User: The target is the ATPase component of a Corynebacterium ABC-type antimicrobial peptide transport system. What is its binding site like?

Target: MTGGIKLVGAGKFVGEKKRRRNLWQGVDLTVEPGEVVALTGPSGCGKSTLLNCVGLLERLDAGRLTLLGEDVTDLPEGKRLKLRRKQIGYLFQDFALIDNESVFNNVALALPKGTKGRHGRVREVLDAVGVGELITDTVVQLSGGERQRVAIARLLARQPGIVLADEPTASLDRNNSAVVFEHLHALARGGSAVLVVSHDPWAMNQCDRIEELMNK

Starting minibinder: MSIYEELKARLEKVARLTGKENNPVVRKVIEFLLEEFRKLAEGKSDEERRKILYMLAYLGDMRILQA

Computed backbone of the complex, before any changes:
Amino acid sequence: MTGGIKLVGAGKFVGEKKRRRNLWQGVDLTVEPGEVVALTGPSGCGKSTLLNCVGLLERLDAGRLTLLGEDVTDLPEGKRLKLRRKQIGYLFQDFALIDNESVFNNVALALPKGTKGRHGRVREVLDAVGVGELITDTVVQLSGGERQRVAIARLLARQPGIVLADEPTASLDRNNSAVVFEHLHALARGGSAVLVVSHDPWAMNQCDRIEELMNK
Amino acid sequence: MSIYEELKARLEKVARLTGKENNPVVRKVIEFLLEEFRKLAEGKSDEERRKILYMLAYLGDMRILQA
């Protein structure tokens, strides 16, 4: 079992030229395929920024990043986009759904153009998260829990090797939060490396282990 | 560069990297996401605005690539 996420000596700066400071430095982190790992730390310590570096939306300022067994630290922008498209799935607190479009359209974004049986495939993943009958509804009509299930269905449809979740249950009740973690673990069992940012002790206890991000 | 201008630059870069910078559907996607940023970011701190930027950039990746 190789691959997953590996940071070695990772560092990131924030601030303007003369006021630049380390957001974090010397960060070592490993998330194996099959693991759900919580990343916690004080408010403002850069947890979301670390997720975005792993997600290839930001660049590290120091250290190395390996994804799926390959050193990606210095990949050119075109190859970063290719990896984001194929292997990186996000789950955001605010869902990243298009409110004025159907549930179908939001999930189908994860499928390649020309995929045969698109409606059936989308219904299948929506059924897996318990909201298959909502397939024709407009997202604006949905509760927060239903929206998060739709976002999870989109992840299931893509089947990424890396799953990044930024406070994925922050706006949910406990029943809906448990469902989110059930599916994060299912993605991990399917081979994904899952990294979850959370400050909620209950959510952290749903993960296989907890890592703390500290300002140094 | 403002966080709005950073989002715009990111979306334009994805359009360029995929050869879709003149695609009218992609132009409309970028316009829509920039309008969404303005609505969502109103009254928010820079930290909150930055989280909105990453969310919309992720959504932009998917929409531009599917166009």

Expert: The site spans helices, strands and loops, mixing hydrophobic target residues (L57, L81, Y90, F92, I98, L109) with charged ones (E58, E77, R84, D94). The binder meets it mainly through helices 1 and 3. All structures and binding changes here are computed, not measured. Each mutant is compared with the template, the best design so far. Replaced positions are the binder's, and the residues they touch are the target's.

User: What happens with V to I at position 14, M to Q at 55 and L to I at 65? V14 touches L81, M55 touches F92, D94 and A96, and L65 touches L81 and R85.

Expert: Computed binding goes down. Both isoleucines keep their partners, and Q55 hydrogen-bonds to D94. A polar amide may suit F92 less than methionine does.

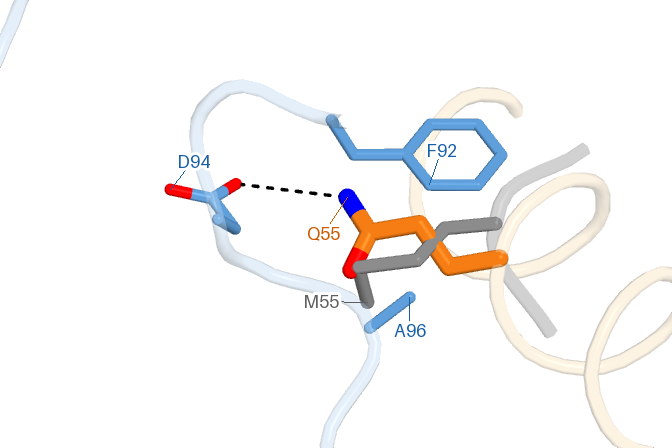
M to Q at position 55 near target F92, D94 and A96, with the old side chain gray, the new orange and the target blue. Throughout, dashed lines are the polar contacts of just the one model drawn; the description keeps to bonds found in a majority of the models.

User: Consider E to K at position 6, K to Q at 51 and Y to G at 58. E6 lies near like-charged E58, and K51 grazes S48. Y58 rests on Y90 and F92, hydrogen-bonding to Y90's backbone.

Expert: This mutant falls far behind in the prediction, with no reliable placement. Glycine probably leaves that aromatic surface uncovered and destabilizes the helix.

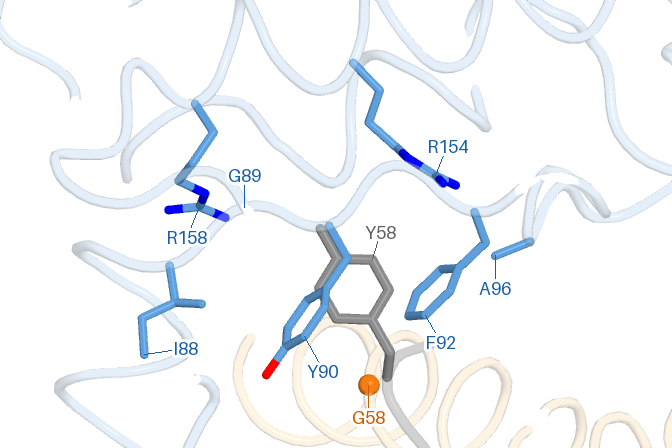
Y to G at position 58, with target Y90 and F92.

User: And Y to L at position 58, M to L at 62 and Q to N at 66? M62 contacts L109, R154 and R158, while Q66 touches L109 and hydrogen-bonds to its backbone.

Expert: Computed binding is about level, so the template stays. L58 covers L57, Y90 and F92, L62 makes only glancing contact, and N66 keeps the backbone bond. Hydrophobic coverage at 58 may matter more than tyrosine's hydroxyl.

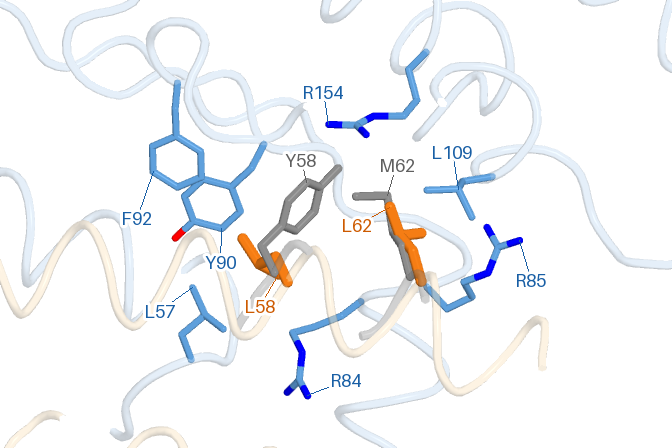
Y to L at position 58 and M to L at 62, near target Y90, F92 and L109.

User: What about E to Y at position 6, R to I at 10 and Q to I at 66? R10 pairs with E58 and hydrogen-bonds to L57's backbone.

Expert: It is a much poorer predicted binder. Y6 takes over the bond to L57. I10 and I66 touch L57 and L109 but cannot hydrogen-bond through their side chains, a plausible cost. Binder F32 also leaves I98.

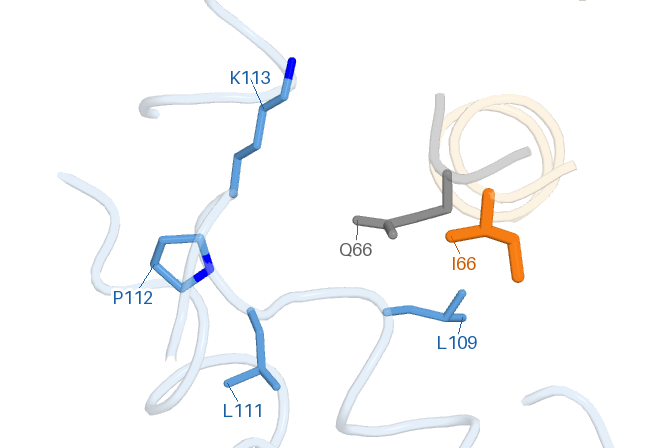
Q to I at position 66, beside target L109 and L111.

User: Take R to L at position 10, K to R at 13 and R to Q at 50. K13 lies against E77, and R50 brushes E58.

Expert: The mutant comes out behind in the prediction. R13 forms a salt bridge with E77, but L10 hardly reaches L57 and binder Q66 loses its backbone bond. Those losses may outweigh the gain.

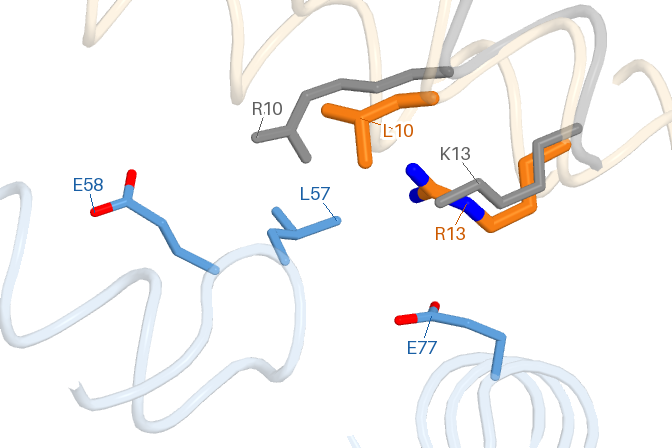
R to L at position 10 and K to R at 13, with target L57, E58 and E77.

User: How about E to L at position 47, Y to K at 58 and L to F at 59? E47 has no lasting partner, and L59 sits on I98.

Expert: Computed binding drops sharply, and the docking is uncertain. Lysine's charge probably suits the aromatic patch poorly, and phenylalanine may crowd I98.

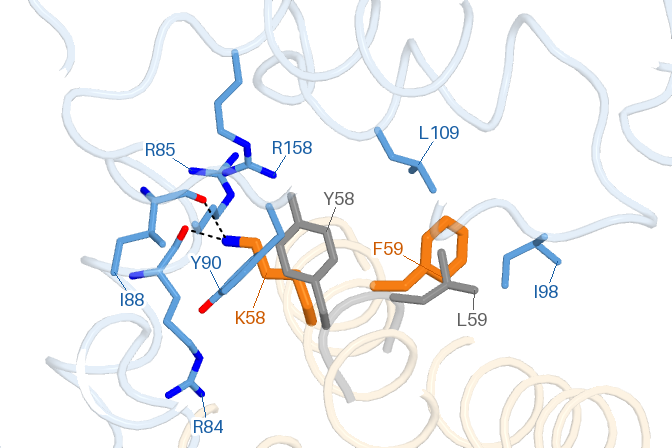
Y to K at position 58 and L to F at 59, near target Y90 and I98.

User: Suppose L to D at position 17, K to Y at 51 and R to D at 63. L17 touches E77 and G78. R63 touches I98 and L109 and pairs with E101.

Expert: The prediction puts it far behind. Y51 gains F92 and a bond to Q93's backbone, but D17 disengages and D63 retains only L109. Both aspartates may be repelled by the target's nearby glutamates.

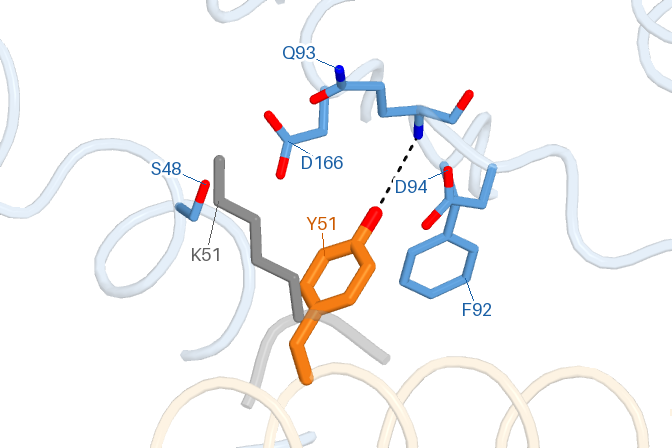
K to Y at position 51, with target F92 and Q93.

User: What of K to D at position 13, Y to K at 58 and L to A at 65, which face E77, Y90 and L81 respectively?

Expert: This is a far poorer predicted binder, without a dependable pose. Lysine at 58 is again suspect, though aspartate may repel E77 and alanine offers L81 little surface.

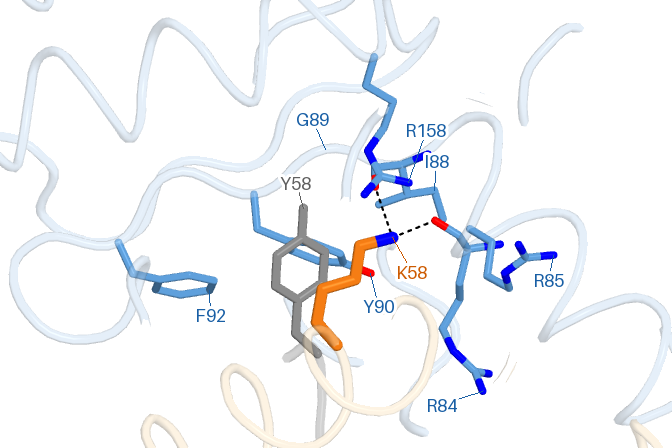
Y to K at position 58, near target R84, Y90 and F92.

User: And R to N at position 10, R to K at 50 and D to Q at 61? D61 touches L81 and forms a salt bridge with R84.

Expert: Computed binding goes down steeply, and no trustworthy arrangement emerges. Asparagine may be too short to reach L57's backbone, but the cause is unresolved.

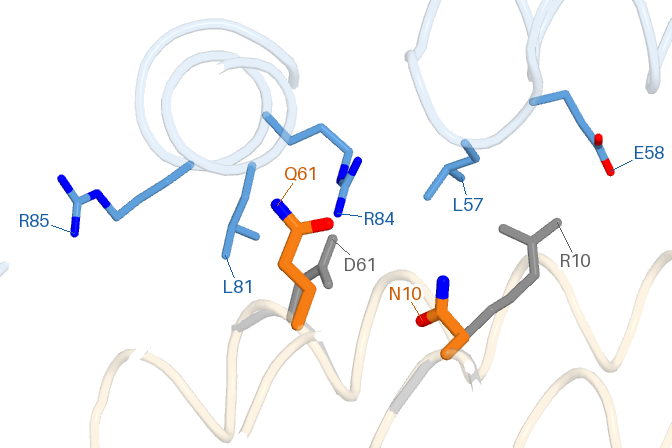
D to Q at position 61 and R to N at 10, overlaid on the template's pose near target L57, E58 and R84.

User: Consider R to K at position 49, M to R at 55 and Q to D at 66. R49 has no stable contact, M55 covers F92, and Q66 bonds to L109.

Expert: It comes out behind in the prediction. R55 keeps methionine's partners and adds a salt bridge to D94, while D66 loses the backbone bond. Aspartate's inability to donate that bond is a possible reason.

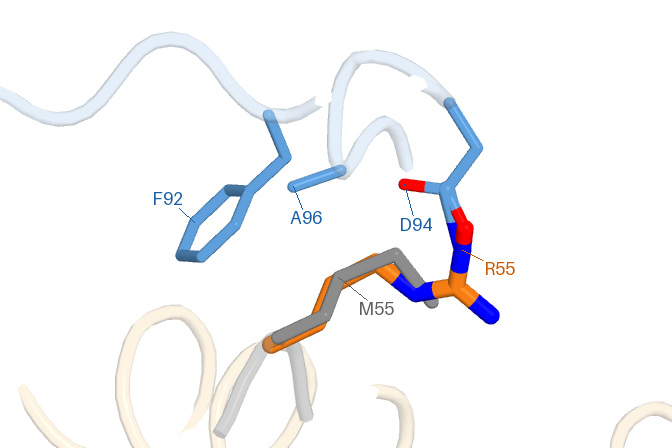
M to R at position 55, with target F92, D94 and A96.

User: How about E to R at position 36, Y to W at 58 and D to M at 61? E36 has no steady partner, Y58 covers Y90 and F92, and D61 pairs with R84.

Expert: Computed binding goes up, and this becomes the template. R36 pairs with D99, and M61 lies against L81 and R84. W58 spreads across L57, R84, I88, G89, Y90 and F92. Broader nonpolar contact probably helps, though no replacement is tested alone.

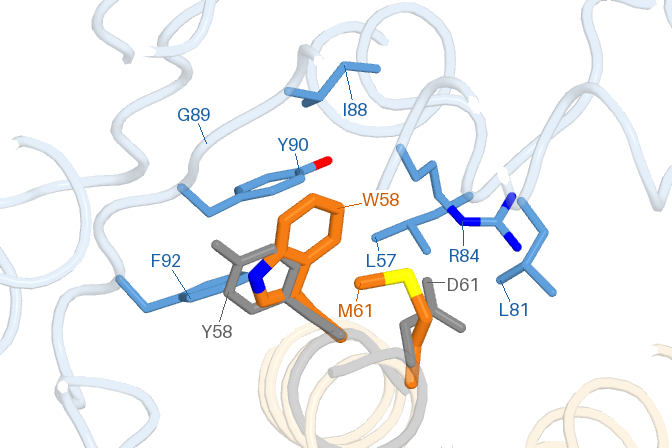
Y to W at position 58 and D to M at 61, among target L57, L81, R84, Y90 and F92.

User: What about V to M at position 14, Y to E at 54 and W to D at 58? Y54 touches N52, L57 and E58, hydrogen-bonding to the last.

Expert: The mutant is a much poorer predicted binder and cannot be placed reliably. Swapping two rings for acids likely strips away hydrophobic contact and puts negative charge near target E58.

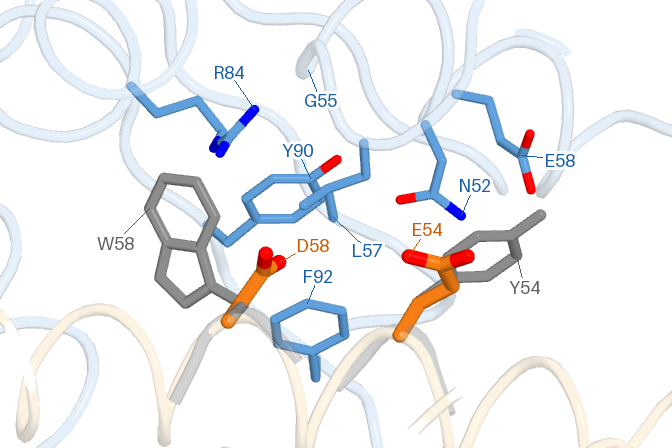
W to D at position 58 and Y to E at 54, overlaid on the template's pose near target L57, E58 and F92.

User: Take R to E at position 36, R to M at 63 and Q to N at 66. R36 and R63 pair with D99 and E101, and Q66 bonds to L109.

Expert: Computed binding is essentially unchanged, and the template stays. Both salt bridges vanish, but M63 touches I98 and L109, and N66 keeps its bond and adds one to R118. The bridges may be dispensable, or their loss offset.

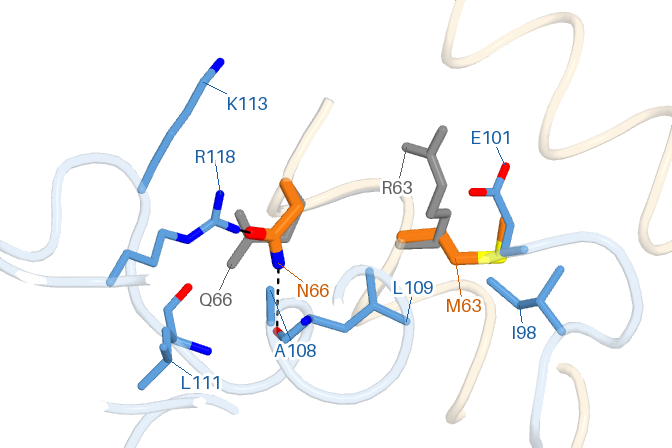
Q to N at position 66 and R to M at 63, near target I98, L109 and R118.

User: And T to A at position 18, Y to F at 54 and L to K at 59? T18 grazes L81, Y54 bonds to E58, and L59 covers A96 and I98.

Expert: Computed binding falls a long way. A18 loses contact, and F54 keeps its neighbours without the hydrogen bond. K59 bonds to L97's backbone but leaves I98, as does binder F32. Uncovering I98 may be the cost.

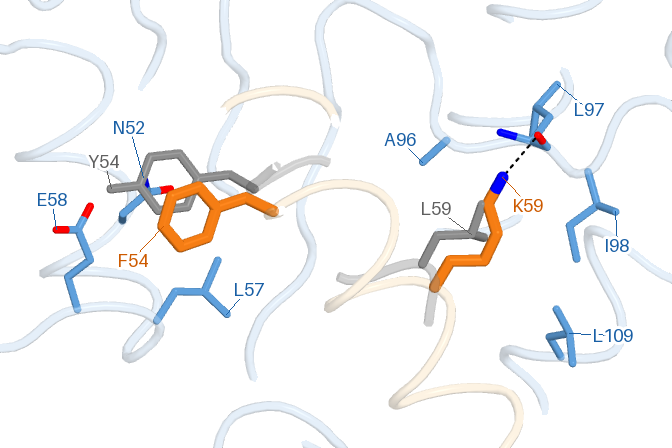
Y to F at position 54 and L to K at 59, with target L57, E58, A96 and I98.

User: What about T to D at position 18, R to K at 50 and Y to F at 54? T18 and R50 only skim L81 and E58, while Y54 bonds to E58.

Expert: This comes out ahead in the prediction and becomes the template. D18 and K50 have no lasting partners, F54 still touches N52, L57 and E58, and binder L17 regains G78. The contacts do not explain the gain. Since both mutants carry F54, lysine at 59 becomes the likelier cause of the previous drop.

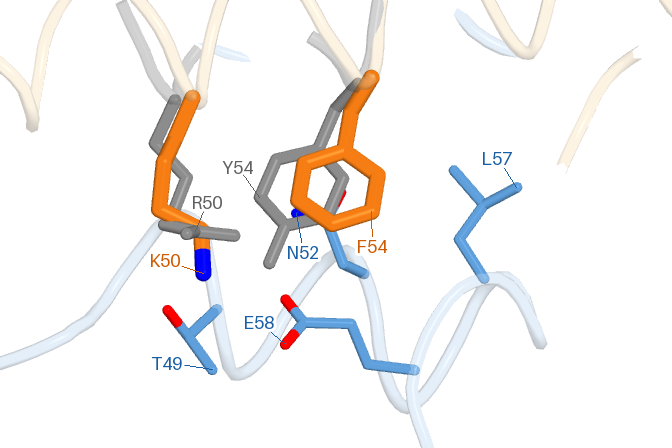
Y to F at position 54 and R to K at 50, near target N52, L57 and E58.

User: Consider M to L at position 55, W to F at 58 and L to V at 59, which together cover the surface from L57 and R84 across F92 to I98.

Expert: It lands far behind in the prediction. F58 reaches only Y90 and F92, L55 loses D94, and V59 keeps its partners. Trimming these side chains together probably loosens the fit, though leucine at 58 is tolerated in an earlier mutant.

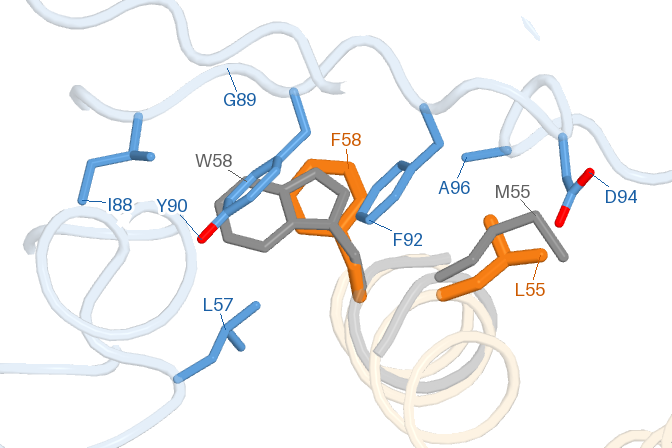
W to F at position 58 and M to L at 55, with target L57, Y90, F92 and D94.

User: Which design is best overall?

Expert: The current template, carrying D18, R36, K50, F54, W58 and M61. It is a better predicted binder than the start, with a confidently modelled interface.

Final design: MSIYEELKARLEKVARLDGKENNPVVRKVIEFLLERFRKLAEGKSDEERKKILFMLAWLGMMRILQA

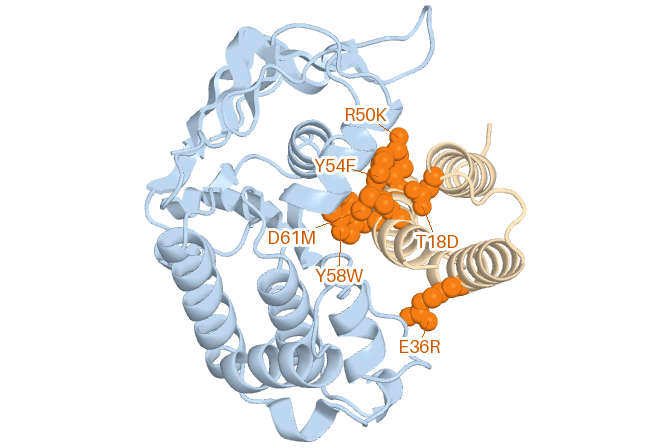
The final complex, with the target pale blue, the binder pale orange and side chains differing from the start as orange spheres.

User: What does this target want from a binder?

Expert: The predictions favor a largely hydrophobic helix 3, though grouped replacements leave individual roles uncertain. Tryptophan at 58 covers the target's Y90 and F92, flanked by phenylalanine at 54 on L57, methionine at 55 on F92 and leucine at 59 on I98. Nonpolar residues at 14, 17, 61 and 65 surround L81. At the edges, arginine at 10 and an amide at 66 hydrogen-bond to the target's backbone.

The predictions disfavor glycine or charge at 58, lysine at 59, acids facing E58 or E77, and shrinking several central side chains together. An added salt bridge does not reliably raise computed binding.